# Fitting a minibinder to POP5

A binder at this site must cover greasy side chains while accommodating the backbone polar groups and positive charges among them. The target is the ribonuclease P/MRP protein subunit POP5 from Ogataea, possibly one domain of it. All structures and outcomes here come from comparing computed models, not from measurement.

Target sequence: MVRLKSRYILFEIIYPEPAEFFYRSRKDAILALHRPCDAKITPKLLVQEIKTALQNNFGDYGLSMAVSLSIKYFSNRTSTGIIRIHRDNVRYIVAALTLIRQLRGQDVIIKCSAVSGSIKKCEDKAIELSKQLMVDVNLLELFEDEDEK

Starting binder: DSEMEKILKSPISSKLPEQGLRLPIAAENIYAIEDPEEAQELLAEIARRLNFNYTVSRGKSSSERSISFEKSKDGFRIVMSDGSDAFIFSFKLQ

Co-folded model of the target and the binder:
């Protein structure tokens, strides 16, 4: 029996903003593009949105490509997640993510930041991206205020 | 194909955010798929589904696999190279 190989897709949800956020500072521009996503966006909602995109763009055949689709990690705070999928279906999931235009009525662009056979490589990249975002947007100050008890 | 016509007539296409951001990210997503000819075919399929007006041509490239973006006043170009050939997508903003 040949085992099917898994791939992991690290994705980021980006909110395109009017150029006016760029007027104030580079920090405001970074915040506009990488803001936390709606707390009501969950792994379950994301799986359903991906399946809907597959069905709408590729029909029942495309939906069948979502076999073994699962979200191994998702953080609303960083708008970042990791998808597990069979190697042979990766291109359909990447296409579905690319074709998603809105989440909960807000315009989004979903970027695939890494594709790897190793979840560790995706996890390490996710940590790197999360650290860079916190440095760029001073998120540590907000979290320290929440923990002052 | 009637399914393609339904997709092309979808009101979702009229709510596209900034086209200068969406298509470069789409190309980068697709370029993560290793085979450059497969990536070119998939990008063309995605561009059609997003209802972008584009042309594609083939040219010569440098010796390195690469992707690049060129903006102009009425559109932009995506160039995907595989070491000897390049696939050039020319998009017009609407």
């Amino acid at each position: 029996m040949v085992r099917l190989k898994s791939r992991y897709i690290l994705f980021e949800i980006i909110y395109p903003e009017p150029a006016e956020f760029f007027y104030r500072s580079r920090k405001d521009a970074i915040l506009a593009l990488h803001r936390p996503c709606d707390a009501k966006i969950t792994p379950k909602l994301l799986v359903q949105e991906i399946k809907t995109a597959l069905q709408n763009n590729f029909g029942d055949y495309g939906l069948s490509m979502a076999v073994s689709l699962s979200i191994k990690y998702f953080s609303n705070r960083t708008s970042t997640g990791i998808i597990r999928i069979h190697r042979d279906n990766v291109r359909y999931i990447v296409a579905a993510l690319t074709l998603i235009r809105q989440l909960r009525g807000q315009d989004v662009i979903i970027k695939c930041s890494a594709v790897s056979g190793s979840i560790k490589k995706c996890e390490d990249k996710a940590i790197e991206l999360s650290k860079q975002l916190m440095v760029d947007v001073n998120l540590l100050e907000l979290f320290e205020d929440e923990d002052e008890k | 194909d009637s399914e393609m016509e339904k997709i092309l007539k979808s009101p979702i296409s009229s709510k596209l955010p900034e086209q200068g951001l969406r298509l470069p990210i789409a190309a980068e997503n697709i370029y993560a798929i290793e085979d450059p000819e497969e990536a070119q075919e998939l990008l063309a399929e995605i561009a059609r589904r997003l209802n972008f007006n584009y042309t594609v041509s083939r040219g010569k490239s440098s010796s390195e696999r690469s992707i690049s973006f060129e903006k102009s006043k009425d559109g932009f170009r995506i160039v995907m190279s595989d070491g000897s050939d390049a696939f050039i997508f020319s998009f017009k903003l609407q």

Each step makes replacements in the incumbent, the best binder so far.

## Step 1: Positions 25 and 29

The binder's Ile25 rests on the target's Ile109 and Lys111, while its Asn29 hydrogen-bonds to Thr98 and the backbone of Ile110 and Cys112. Does changing isoleucine 25 to arginine and asparagine 29 to aspartate help or harm?

Result: It greatly harms predicted binding, leaving no reliable placement. Arginine may repel Lys111, and aspartate cannot donate hydrogen bonds as asparagine does.

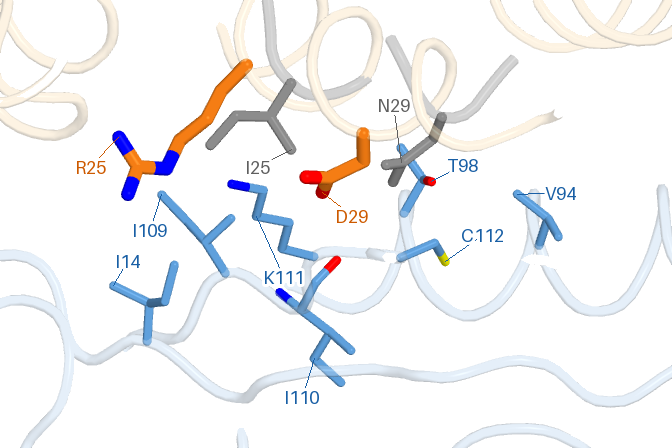
Isoleucine 25 to arginine and asparagine 29 to aspartate near the target's Thr98 and Ile109 to Cys112, with old side chains gray, new ones orange and target residues blue. Only one of the repeated predictions is pictured each time, with dashes for its possible hydrogen bonds; the text counts only contacts that most of the models share.

## Step 2: Positions 18 and 25

The binder's Glu18 grazes the target's Glu17, and Ile25 covers Ile109 and Lys111. Do glutamate 18 to glutamine and isoleucine 25 to aspartate make binding less effective?

Result: Yes, far less, the model predicts. Docking becomes uncertain, perhaps because a charge against greasy Ile109 costs more than nearby Lys111 repays.

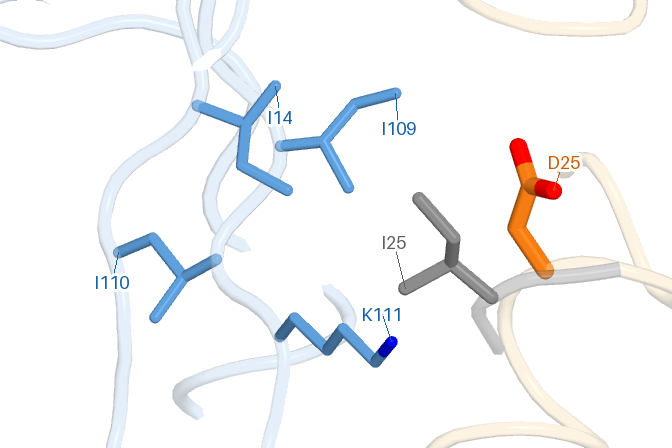
Isoleucine 25 to aspartate beside the target's Ile109 and Lys111.

## Step 3: Positions 42 and 50

On the binder's third helix, Leu42 brushes the target's Arg91 and Ala95, and Leu50 meets Leu99 and Arg101. Are leucine 42 to tyrosine and leucine 50 to methionine harmful or helpful?

Result: Harmful, by prediction. Tyr42 settles on Ala95, Met50 trades Arg101 for Thr98, and the binder shifts, possibly to fit the longer side chains.

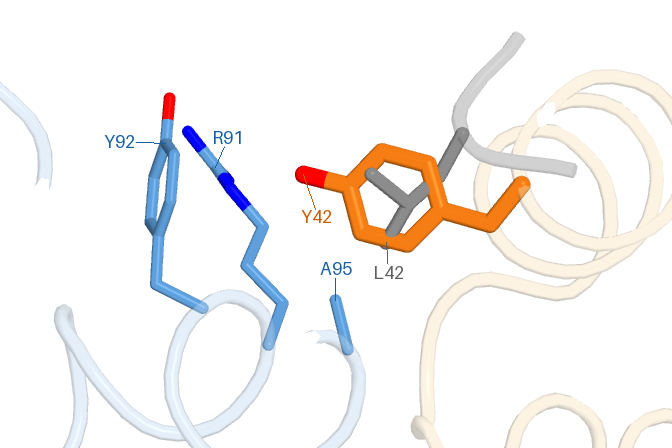
Leucine 42 to tyrosine near the target's Arg91 and Ala95.

## Step 4: Positions 22 and 25

The binder's Arg22 hydrogen-bonds to the target backbone at Ile100 and Val108 and leans on Arg101 and Ile109, which Ile25 also touches. How do arginine 22 to phenylalanine and isoleucine 25 to glutamine stack up against the incumbent?

Result: Behind it in predicted binding, with no dependable docking. Phenylalanine's side chain cannot hydrogen-bond and glutamine is polar for its surroundings; either could matter.

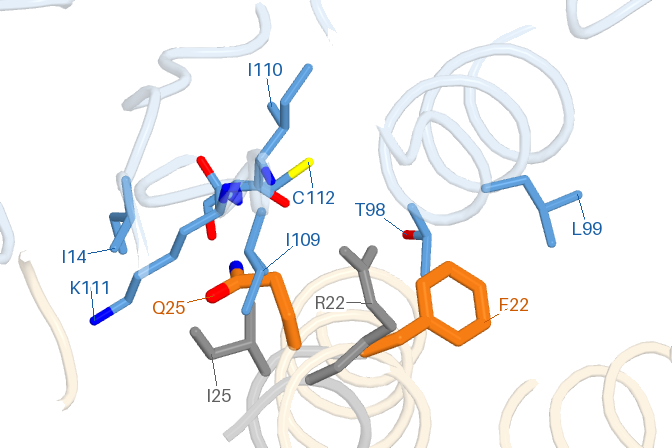
Arginine 22 to phenylalanine and isoleucine 25 to glutamine, overlaid on the earlier pose near the target's Thr98, Ile109 and Lys111.

## Step 5: Positions 22 and 46

The binder's Arg22 bonds to target backbone, and its Ile46 lies against the target's Thr98 and Leu99. Does changing arginine 22 to isoleucine and isoleucine 46 to asparagine help or harm?

Result: It harms modelled binding badly, and placement is unclear. The pair probably sacrifices both hydrogen bonds and greasy cover for Leu99.

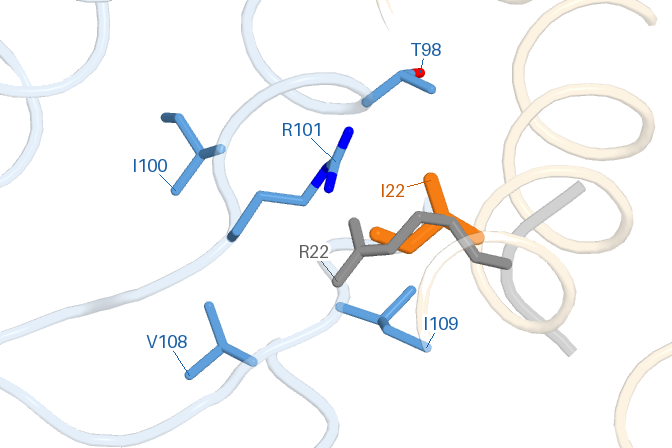
Arginine 22 to isoleucine near the target's Ile100, Arg101 and Val108.

## Step 6: Positions 25 and 29

The binder's Ile25 and Asn29 both lie along the target strand from Ile109 to Cys112. Do isoleucine 25 to leucine and asparagine 29 to histidine weaken binding?

Result: Yes, the predicted loss is large, and no convincing complex emerges. Both replacements keep broadly similar chemistry, suggesting that shape matters at one or both positions.

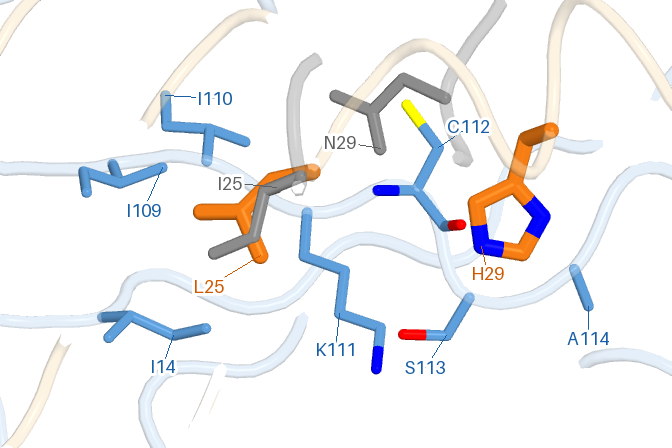
Isoleucine 25 to leucine and asparagine 29 to histidine, overlaid on the earlier pose beside the target's Ile109 to Cys112.

## Step 7: Positions 16 and 50

The binder's loop residue Leu16 makes no lasting target contact, whereas Leu50 touches the target's Leu99 and Arg101. Are leucine 16 to valine and leucine 50 to isoleucine harmful or helpful?

Result: Harmful, the computation suggests. Val16 stays clear and Ile50 only skims Leu99, although the binder's Leu42 gains contact with Arg91. Isoleucine's earlier branch may spoil the fit.

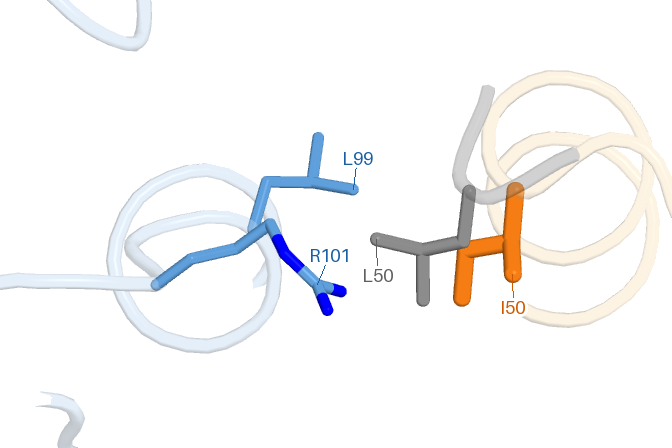
Leucine 50 to isoleucine beside the target's Leu99 and Arg101.

## Step 8: Positions 12 and 50

The binder's Ile12, also in a loop, has no steady target partner; Leu50 has Leu99 and Arg101. How do isoleucine 12 to methionine and leucine 50 to histidine compare with the incumbent?

Result: They trail it in predicted binding. Met12 finds no partner, and the binder shifts. His50 hydrogen-bonds to Arg101 but leaves Leu99, apparently a poor trade.

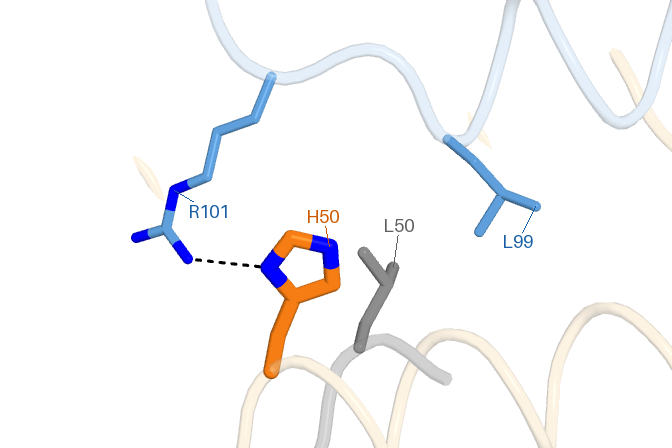
Leucine 50 to histidine beside the target's Leu99 and Arg101.

## Step 9: Positions 22 and 49

The binder's Arg22 bonds to the target backbone at Ile100 and Val108; Arg49 does so at Asn57 and touches Leu99. Does changing arginine 22 to tyrosine and arginine 49 to lysine help or harm?

Result: It helps predicted binding, and this variant becomes the incumbent. Tyr22 hydrogen-bonds to the Thr98 backbone and lies against Thr98, Arg101 and Ile109. Lys49 keeps the Asn57 bond and touches Phe58 instead of Leu99. The binder shifts, and its Glu18 forms a salt bridge with Arg101. Removing a positive charge beside Arg101 may help, though neither replacement is tested alone.

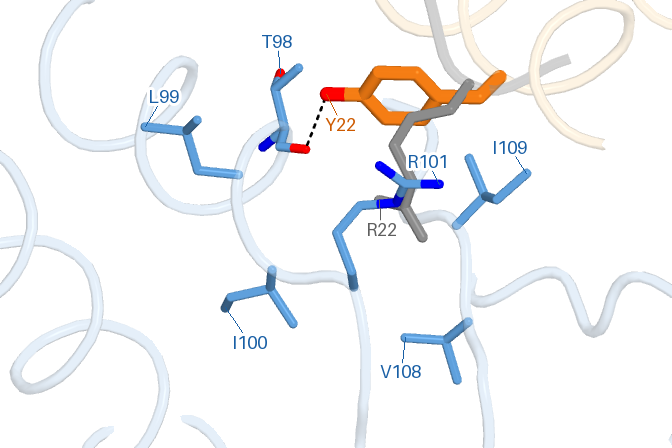
Arginine 22 to tyrosine near the target's Thr98, Arg101 and Ile109.

## Step 10: Positions 18 and 22

The binder's Glu18 and Tyr22 now both engage the target's Arg101. Do glutamate 18 to valine and tyrosine 22 to glutamate make binding less effective?

Result: Yes, much less in the model, which cannot settle on a placement. Relocating the acid apparently fails to replace the salt bridge and the ring's packing.

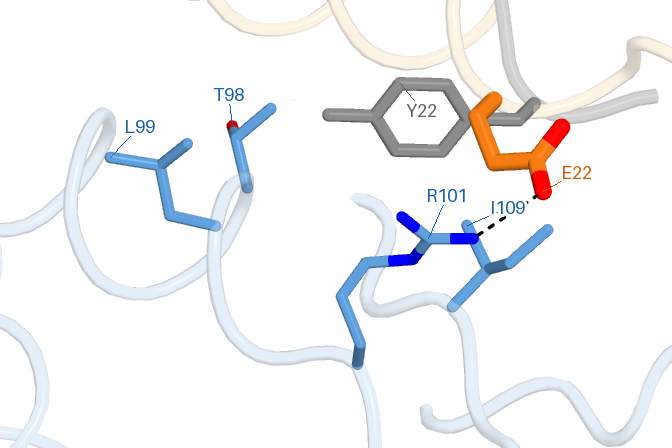
Tyrosine 22 to glutamate near the target's Thr98, Arg101 and Ile109.

## Step 11: Positions 33 and 67

The binder's Ile33 meets the target's Arg91 and Val94, while Ile67, on a strand, has no steady target contact. Are isoleucine 33 to valine and isoleucine 67 to valine harmful or helpful?

Result: Helpful, by prediction, so both carry forward. Val33 adds Val115 to its contacts, and Val67 stays clear. The binder shifts: its Glu34 gains a salt bridge to Arg91, Lys49 bonds to Asn57's side chain rather than its backbone, Leu42 leaves Ala95, and Ile46 leaves Thr98. Smaller side chains may allow better seating, but their contributions cannot be separated.

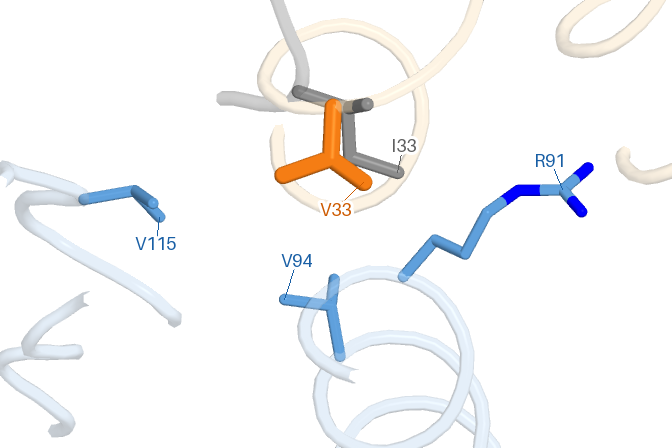
Isoleucine 33 to valine among the target's Arg91, Val94 and Val115.

## Step 12: Positions 18 and 32

The binder's Glu18 pairs with the target's Arg101, and Ala32 has no regular partner. How do glutamate 18 to lysine and alanine 32 to glutamate stack up against the incumbent?

Result: Behind it in computed binding. Lys18 merely grazes the target's Glu17 and Asp107, Glu32 touches Val115, and the shifted binder loses its Lys49 bond to Asn57. The broken salt bridge probably contributes.

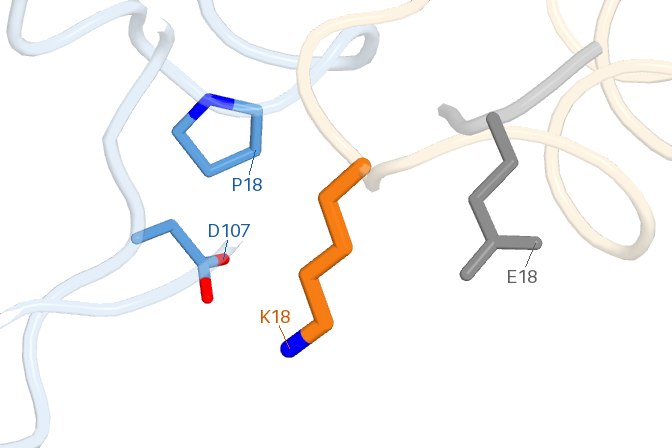
Glutamate 18 to lysine near the target's Pro18 and Asp107, with the old binder overlaid on the new pose.

## Step 13: Positions 3 and 26

The binder's Glu3 makes no sustained target contact, and Ala26 just reaches the target's Thr98. Does changing glutamate 3 to aspartate and alanine 26 to glycine help or harm?

Result: It sharply harms predicted binding and leaves docking unresolved. Contacts explain little, but flexible glycine may destabilize the binder's second helix, which carries much of the interface.

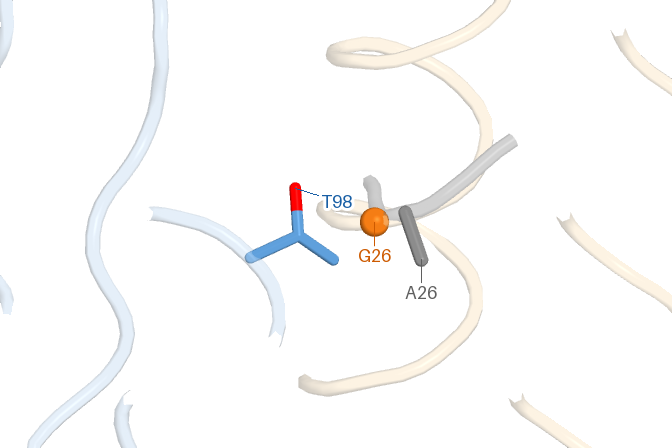
Alanine 26 to glycine beside the target's Thr98.

## Step 14: Positions 25 and 85

The binder's Ile25 still covers the target's Ile109 and Lys111; Asp85, on a strand, has no steady contact. Do isoleucine 25 to valine and aspartate 85 to glycine weaken binding?

Result: Yes, in the model. The binder shifts, yet Val25 keeps both partners and Gly85 gains none. Valine may simply cover less, or glycine may loosen the fold.

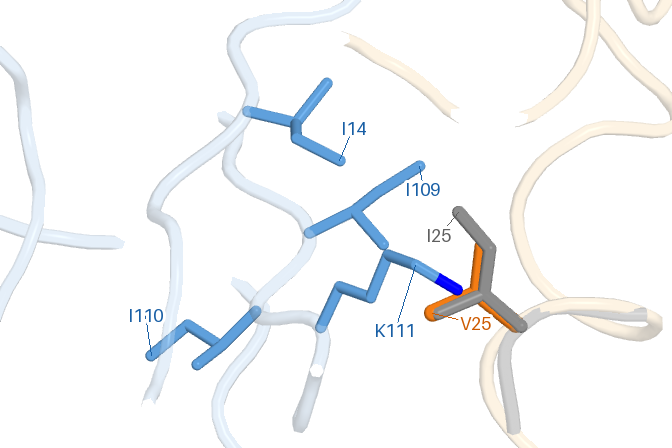
Isoleucine 25 to valine beside the target's Ile109 and Lys111.

## Step 15: Positions 9 and 32

Neither Lys9 nor Ala32 of the binder consistently touches the target. Are lysine 9 to serine and alanine 32 to glutamate harmful or helpful?

Result: Harmful to predicted binding. Ser9 stays clear, while Glu32 meets the target's Val115, the binder shifts, and its Lys49 loses Asn57. This repeats step 12, casting suspicion on an acid beside a greasy side chain.

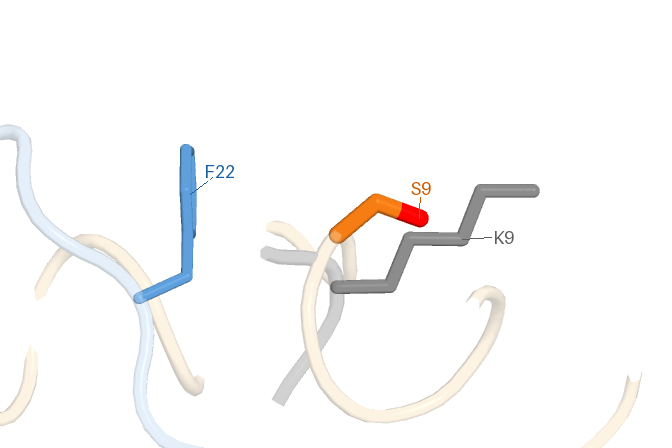
Lysine 9 to serine near the target's Phe22.

## What does this target want?

The best design comes from step 11 and carries Tyr22, Val33, Lys49 and Val67. Its interface is confidently modelled, and its predicted binding far exceeds the starting binder's.

Final binder: DSEMEKILKSPISSKLPEQGLYLPIAAENIYAVEDPEEAQELLAEIARKLNFNYTVSRGKSSSERSVSFEKSKDGFRIVMSDGSDAFIFSFKLQ

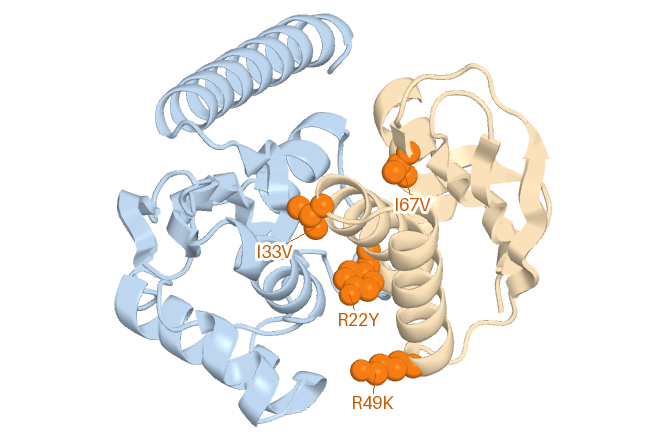
The final complex, with the target pale blue, the binder pale orange and changed side chains as orange spheres.

Because replacements come in pairs, preferences at single positions are inferences. The predictions favor a binder whose second helix carries the interface: tyrosine at 22 to pack and bond to the target's Thr98 backbone, isoleucine at 25 over Ile109 and Lys111, asparagine at 29 to bond to the Ile110 and Cys112 backbone, and valine at 33 against Val94 and Val115.

Around that core, they favor binder acids at 18, 34 and 38 for the target's Arg101 and Arg91, isoleucine at 46 over Leu99, and lysine at 49 for Asn57. They disfavor charge at 25, glycine at 26, glutamate at 32, losing the acid at 18, and replacing Asn29 or Leu50.